Biochemist: The target is a glycosyl transferase from Rhizobiaceae.

Target sequence: MLTVILQNRDAEAGLAYTLAGLVPGAVEGLVSDVMVLDQGSRDQSRAVADAAGARFLEVWTLQQALAEARGSWVLFLEAGARPMGRWIEDVAEHMALRGGTARFTRSRLHRRNLLDRLLRRGSPLALGLLLPIATARAEARDETPEAFAARLSARRSLACELVPAGILKD

Starting minibinder: MNKKAKKLLKKVLKELKKEGFSKEQLDKAAEEAKKSLDSKIPSLVIFGALIELADGMSRKKFYKIYKKHQEEVKKS

Predicted starting complex, target first:
């Protein structure tokens, strides 16, 4: 089972978009729970998370979030990101094969956009981060998911693509 | 299966009908939501099924309607 942990700040529209994109994962029984680690939002982010049944945390540590996760694997995403294609099957296969720490492939449809080029230099979470919960708990410090992802340099790639956060317009 | 989730869905759809959505739009959303009301996150499934209707109204208004009925269902 997979726990999805979302990093969010003032991104209520992007958060809604990501949560909607996770619905098939909940339908198929892959996603067991969703947590939103909020970095001081003043928009409708809490209302969005509450409506979707995601746990919204305003005061948190990464270790606390991982201790409360219900899944045996964890997927870190930024609010606004969207897994594409056969991501449910690809993630489930990777988990079954015990493939270790992985990231998504960057969306081909958004690589040629000038804005997409600018966003390539953004977050260490731009391609997500998928790993076993035991590994995440062993490696986590008092840090953001973004900082955590930056430290985990060894990577495998899922065949499925991710549209990174920040591509969305109002 | 999930009694509170079914009640929530019914209440939200009833209020959305008052907002002018067609029977066809509401029936489609209801059918989509019913596929997985027994999921581990039934609120997410309902949210996903109804968020497309939010394009026809203010998202702030949609969240307000949804939260109102979510709270009412918890109290009953």
């Amino acid at each position: 089972m997979l726990t999805v942990i979302l990093q969010n700040r003032d991104a209520e529209a992007g958060l809604a978009y990501t949560l909607a994109g996770l619905v098939p994962g909940a339908v198929e029984g892959l996603v067991s729970d969703v947590m939103v680690l909020d970095q001081g939002s003043r928009d409708q982010s809490r209302a969005v998370a509450d409506a979707a049944g995601a746990r919204f945390l305003e005061v948190w540590t990464l270790q606390q979030a991982l201790a409360e996760a219900r899944g045996s694997w964890v997927l870190f995403l930024e609010a606004g990101a969207r897994p594409m294609g056969r991501w449910i099957e690809d993630v489930a296969e990777h988990m079954a094969l015990r493939g270790g720490t992985a990231r998504f492939t960057r969306s081909r449809l958004h690589r040629r956009n000038l804005l997409d080029r600018l966003l390539r230099r953004g977050s260490p979470l731009a391609l997500g981060l998928l790993l076993p919960i035991a590994t995440a708990r062993a490696e986590a410090r008092d840090e953001t998911p973004e900082a955590f992802a930056a430290r985990l340099s060894a990577r495998r790639s899922l065949a499925c693509e991710l549209v990174p956060a920040g591509i969305l317009k109002d | 299966m999930n009694k509170k989730a079914k009640k929530l869905l019914k209440k939200v759809l009833k209020e959305l009908k008052k907002e002018g959505f067609s029977k066809e739009q509401l029936d489609k959303a209801a059918e989509e939501a019913k596929k997985s009301l027994d999921s581990k996150i039934p609120s997410l499934v309902i949210f996903g099924a109804l968020i497309e209707l939010a394009d026809g109204m203010s998202r702030k208004k949609f969240y307000k309607i949804y939260k109102k009925h979510q709270e009412e269902v918890k109290k009953s």

Structural biologist: Every structure and binding outcome here is a computed prediction, and none is a measurement.

Biochemist: Do the binder substitutions I41L and Q70K strengthen its hold on the target?

Structural biologist: No, predicted binding stays roughly where it was. The starting design cannot be placed reliably on the target. Here, loop residue L41 lies against target A26, V31, S32 and D33, and K70 in helix 4 hydrogen-bonds to the target's D50 backbone. These contacts bring no clear gain, so neither substitution is kept.

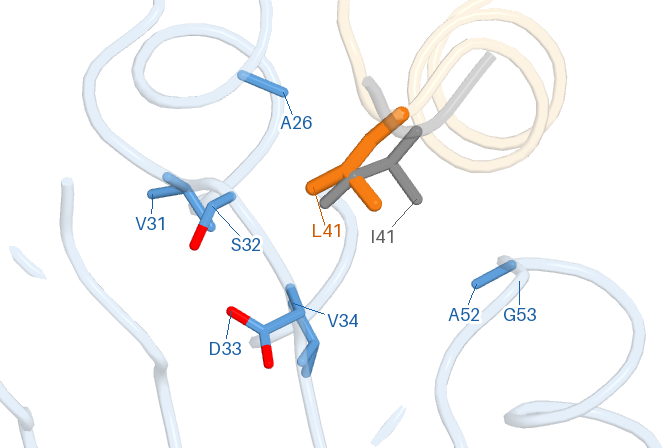
Binder I41L near target A26, V31, S32 and D33, with the old side chain gray, the new one orange and target residues blue. In every panel, a dashed line is a polar contact in that particular model; the description keeps to bonds found in a majority of the models.

Biochemist: Is I41L with L44W an improvement or a regression?

Structural biologist: A predicted regression from the starting design. The placement remains uncertain, so contacts cannot explain it. Tryptophan may be too bulky at position 44 in helix 3, but its effect is not isolated.

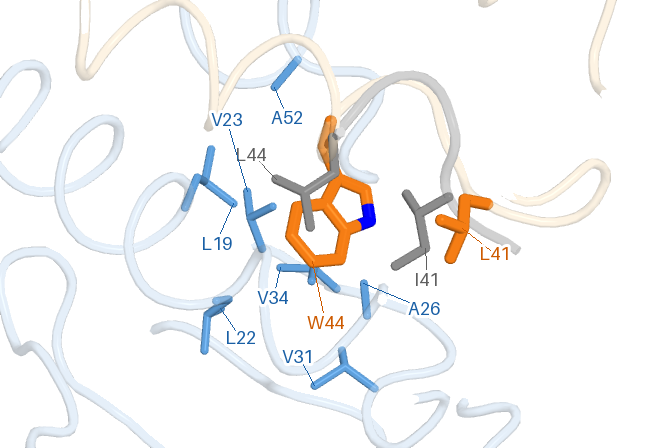
Binder L44W and I41L near target L19, V23, A26 and A52.

Biochemist: Does V45K, also in helix 3, make the binder hold on more tightly?

Structural biologist: Seemingly not; its modelled grip loosens. A long, charged side chain replaces a small hydrophobic one, but neither version has a dependable position on the target to show why that matters.

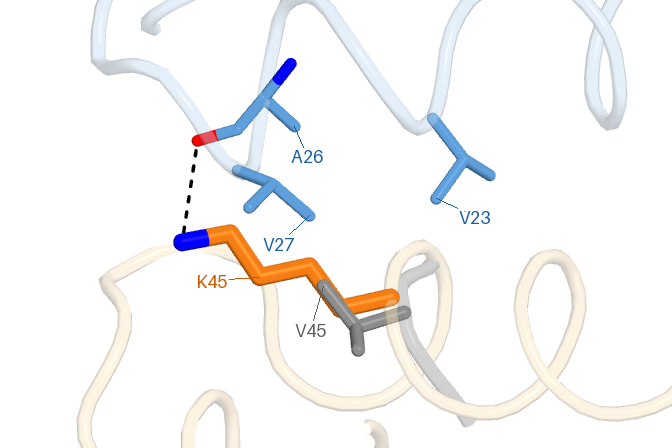
Binder V45K near target V23, A26 and V27.

Biochemist: Does Y66W, in helix 4, leave binding unchanged?

Structural biologist: Yes, it is predicted to be about the same. With either aromatic ring, the binder finds no well-defined place on the target.

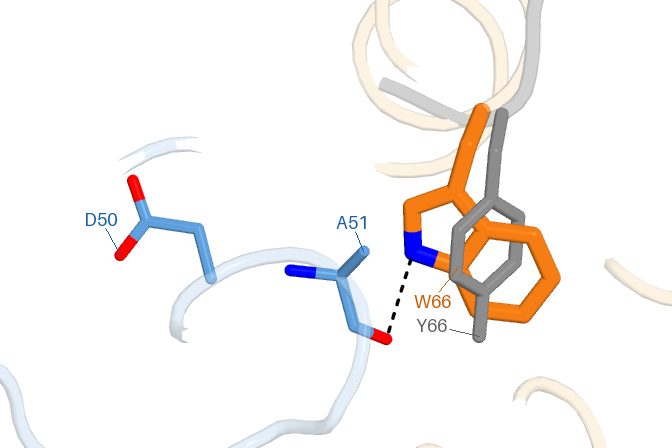
Binder Y66W near target D50 and A51.

Biochemist: Do F47I and Y66I together strengthen binding?

Structural biologist: No, predicted binding gets weaker. Helices 3 and 4 each trade an aromatic ring for a smaller, branched side chain. The complex is still too uncertain to read, and either change could be responsible.

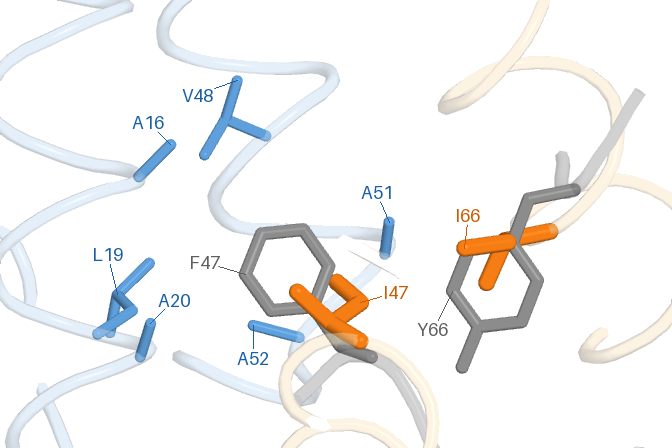
Binder F47I and Y66I near target A16, L19, V48 and A51.

Biochemist: Is V45T an improvement or a regression?

Structural biologist: Neither; it is predicted to perform on par. Threonine, a polar residue shaped like valine, only grazes target V23 and V27. Its size may be why it is tolerated better than lysine. The starting sequence remains the best design so far.

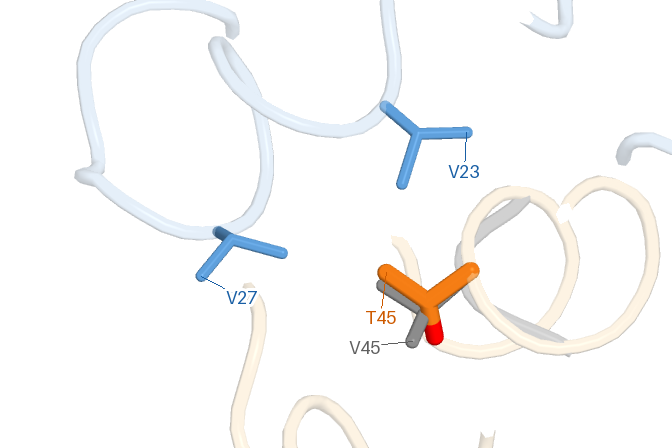
Binder V45T near target V23 and V27.

Biochemist: Does the design with K40F and Y66F hold on more tightly?

Structural biologist: Seemingly yes, by a large predicted margin. The binder now has a defined position, with loop residue F40 against target M1, G29 and S32, and F66 against target A51. Both changes add hydrophobic character, which could favor burial, though their shares cannot be separated. Both are carried forward.

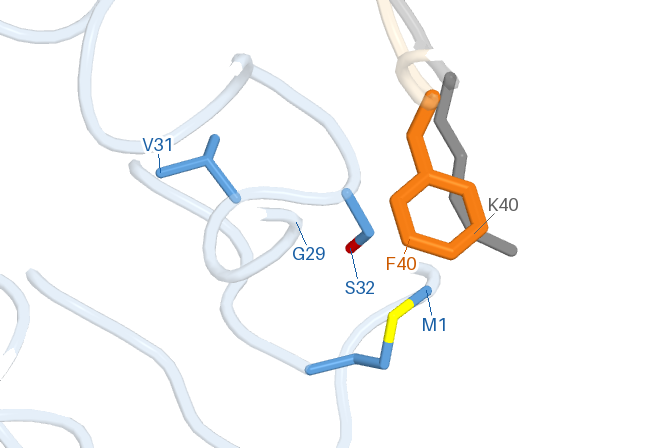
Binder K40F near target M1, G29, V31 and S32.

Biochemist: Does adding S36A and I41R leave binding unchanged?

Structural biologist: No, predicted binding goes down. Binder position 36, in helix 2, meets target V27 either way. I41 contacts target S32, D33 and G53, whereas R41 contacts A26 and D33 and hydrogen-bonds to the G53 backbone. Binder F40 also loses target S32. Arginine may unsettle the loop despite its new bond, but S36A could contribute. Both are dropped.

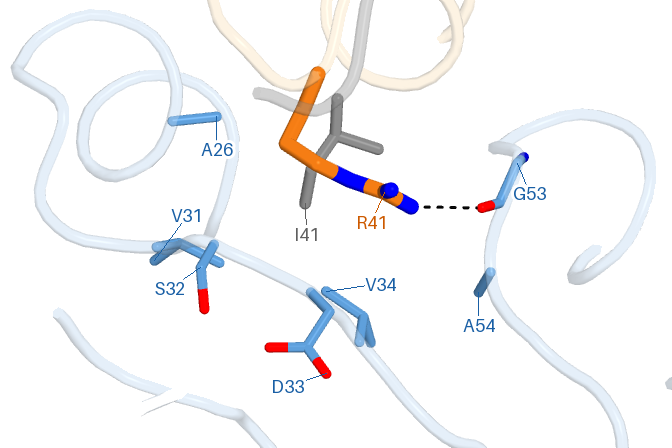
Binder I41R near target A26, S32, D33 and G53.

Biochemist: Does S58D strengthen the binder's hold?

Structural biologist: Yes, it strengthens predicted binding. Neither serine nor aspartate at this loop position makes lasting contact with the target, although binder F47 gains a contact with target V48. The effect is presumably indirect, perhaps through steadying the nearby start of helix 4. D58 joins the best design so far.

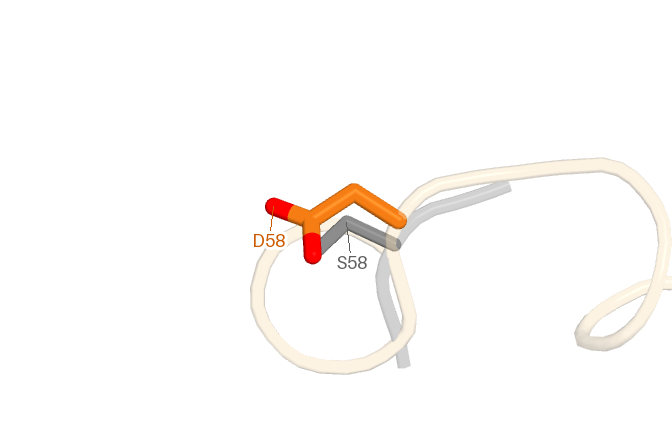
Binder S58D, with no target residue close enough to be drawn.

Biochemist: Is I41L with Y63R an improvement or a regression?

Structural biologist: A large predicted regression. Beforehand, I41 rests on target V31, S32 and D33, and Y63 in helix 4 covers target A47 and V48. Afterwards, the binder has no reliable placement. A charged arginine plausibly suits that nonpolar patch poorly, though the pair leaves the cause open. Neither is kept.

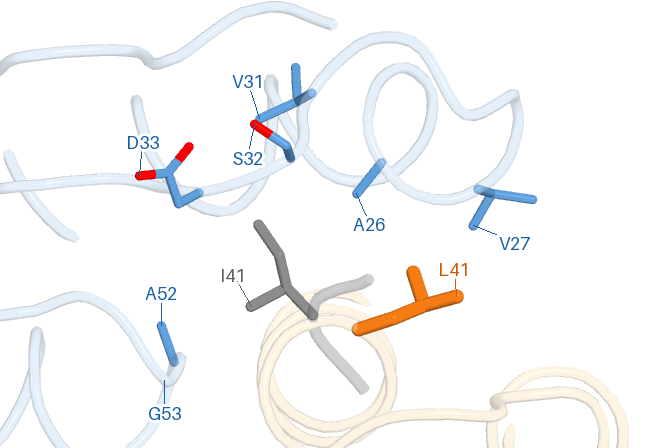
Binder I41L near target A26, V31, S32 and D33.

Biochemist: Does the design with I41N and S43N hold on more tightly?

Structural biologist: Seemingly not; its predicted grip loosens. N41 gives up isoleucine's contacts with target V31, S32 and D33 and merely brushes A52 and G53. In helix 3, N43 settles against target G53, where serine only skimmed A51, A52 and G53. Binder L44 also loses target A52. The gain at 43 apparently cannot offset the lost packing, and both are dropped.

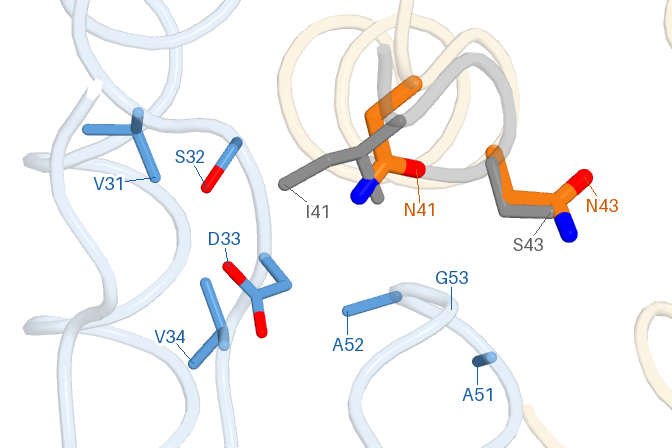
Binder I41N and S43N near target V31, S32, D33, A52 and G53.

Biochemist: Does S36P leave binding unchanged?

Structural biologist: No, predicted binding falls sharply. Proline touches target V27 just as serine does, so the contacts do not explain it. Proline restricts the backbone and lacks an amide hydrogen, so it may distort helix 2 and the following loop. Serine stays.

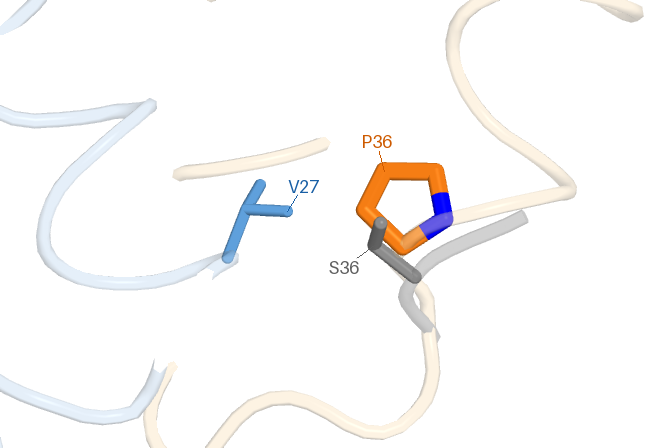
Binder S36P beside target V27.

Biochemist: Do S36V and Y63F strengthen binding?

Structural biologist: No, predicted binding gets much weaker. S36 had met target V27, and Y63 target A47 and V48, but the binder's position now becomes uncertain. Valine is less suited to helices than many hydrophobic residues, and phenylalanine removes tyrosine's hydroxyl. Either might matter, and both are discarded.

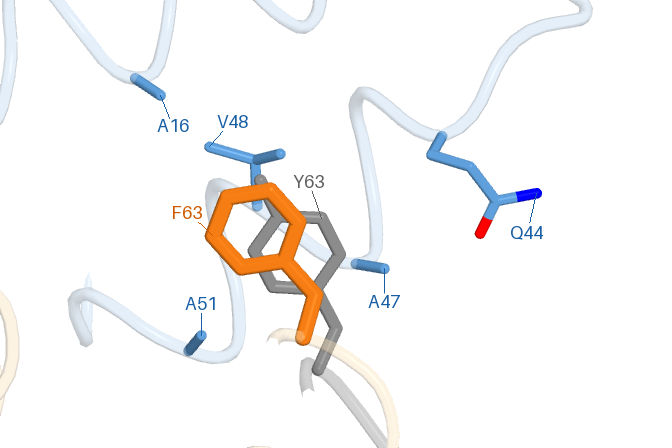
Binder Y63F near target Q44, A47, V48 and A51.

Biochemist: Is F66W an improvement or a regression?

Structural biologist: A large predicted regression. F66 sits against target A51, whereas W66 leaves no trustworthy complex. The larger ring may not fit there. It probably cost nothing in the starting design because there was no settled interface to lose.

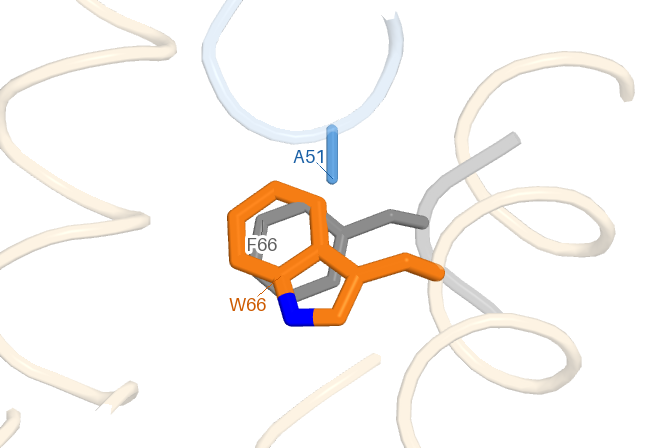
Binder F66W beside target A51.

Biochemist: Does the F66L design hold on more tightly?

Structural biologist: Seemingly yes, according to the prediction. Leucine keeps the contact with target A51, and the changes appear elsewhere. Binder S39 gains a hydrogen bond to the target's A26 backbone, Y63 reaches target A51, and F47 exchanges target V48 for L19. A smaller hydrophobic side chain may let its neighbors settle closer. L66 is carried forward.

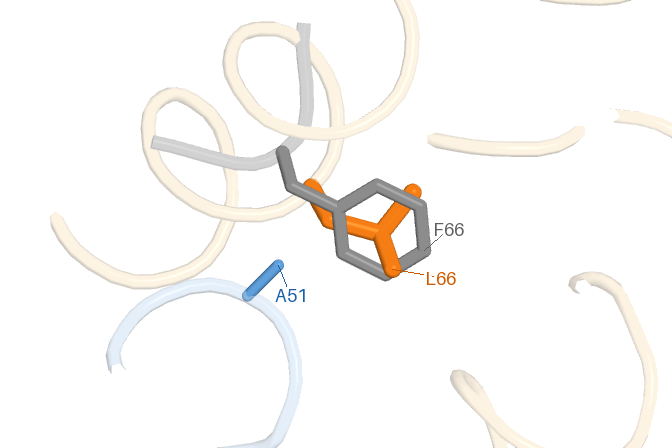
Binder F66L beside target A51.

Biochemist: Do F40K and I41L leave binding unchanged?

Structural biologist: No, predicted binding goes up. The restored K40 keeps phenylalanine's contact with target M1 but not S32. L41 retains target V31, S32 and D33 and adds A26. Leucine's shape may fit better, though neither substitution is isolated. Evidently this design needs no ring at 40, and it becomes the best design so far.

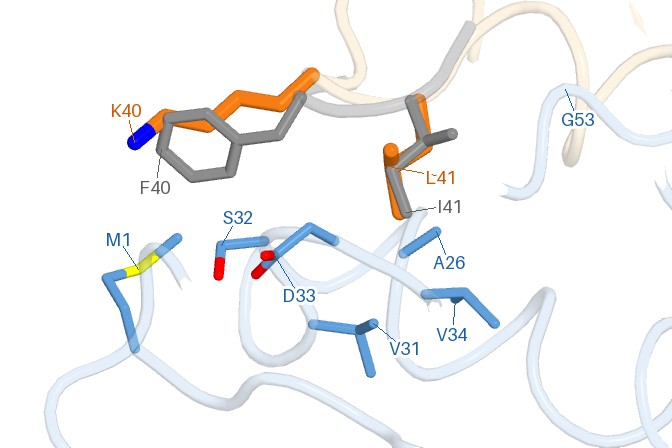
Binder I41L and F40K near target M1, A26, V31, S32 and D33.

Biochemist: Does F47L strengthen the binder's hold?

Structural biologist: No, predicted binding gets much weaker. From helix 3, F47 spans target A16, L19, V48, A51 and A52, while leucine retains only A52. Binder S43 and L44 gain packing against target A52, but Y63 loses target A47 and A51. Leucine seems too small to fill this hydrophobic site, so phenylalanine stays.

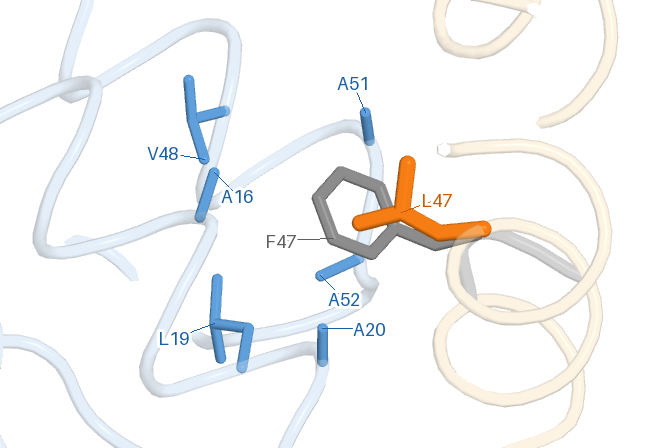
Binder F47L near target A16, L19, V48, A51 and A52.

Biochemist: Which design is best overall?

Structural biologist: The one carrying I41L, S58D and Y66L, with position 40 back to lysine. It is predicted to bind far better than the start, with a confidently modelled interface.

Final sequence: MNKKAKKLLKKVLKELKKEGFSKEQLDKAAEEAKKSLDSKLPSLVIFGALIELADGMDRKKFYKILKKHQEEVKKS

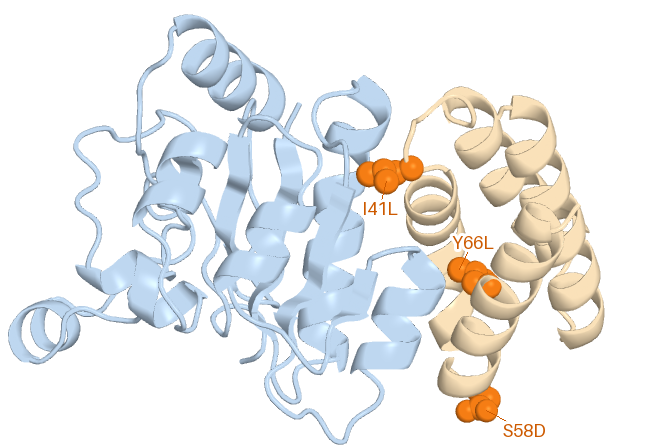
The final complex, with the target pale blue, the binder pale orange and side chains that differ from the start as orange spheres.

Biochemist: What does this target want from a binder?

Structural biologist: The predictions favor hydrophobic side chains of well-matched size on its alanine-rich helices. Binder F47 supplies a broad ring over target A16, L19, V48, A51 and A52. Binder Y63 covers A47, V48 and A51, and position 66, also against A51, does better with leucine than with an aromatic ring. Binder L44 meets L19 and V23, while its backbone hydrogen-bonds to that of A52.

In the loop, they favor an aliphatic residue such as L41 against target A26, V31, S32 and D33, with lysine sufficient at 40 beside target M1. Binder S36 rests on target V27, and aspartate is favored at 58, away from the interface.

Polar contacts complete the modelled site, although none is tested alone. Binder S39 hydrogen-bonds to the target's A26 backbone and Q70 to the D50 and A51 backbone. Binder K67 forms a salt bridge with target D50, and K60 lies against target Q44.

The predictions argue against proline at 36, lysine at 45, shrinking F47 to leucine and tryptophan at 66. Polar or charged residues at 41, tryptophan at 44 and replacements for Y63 also look unfavorable, with less certainty because each comes paired with another substitution.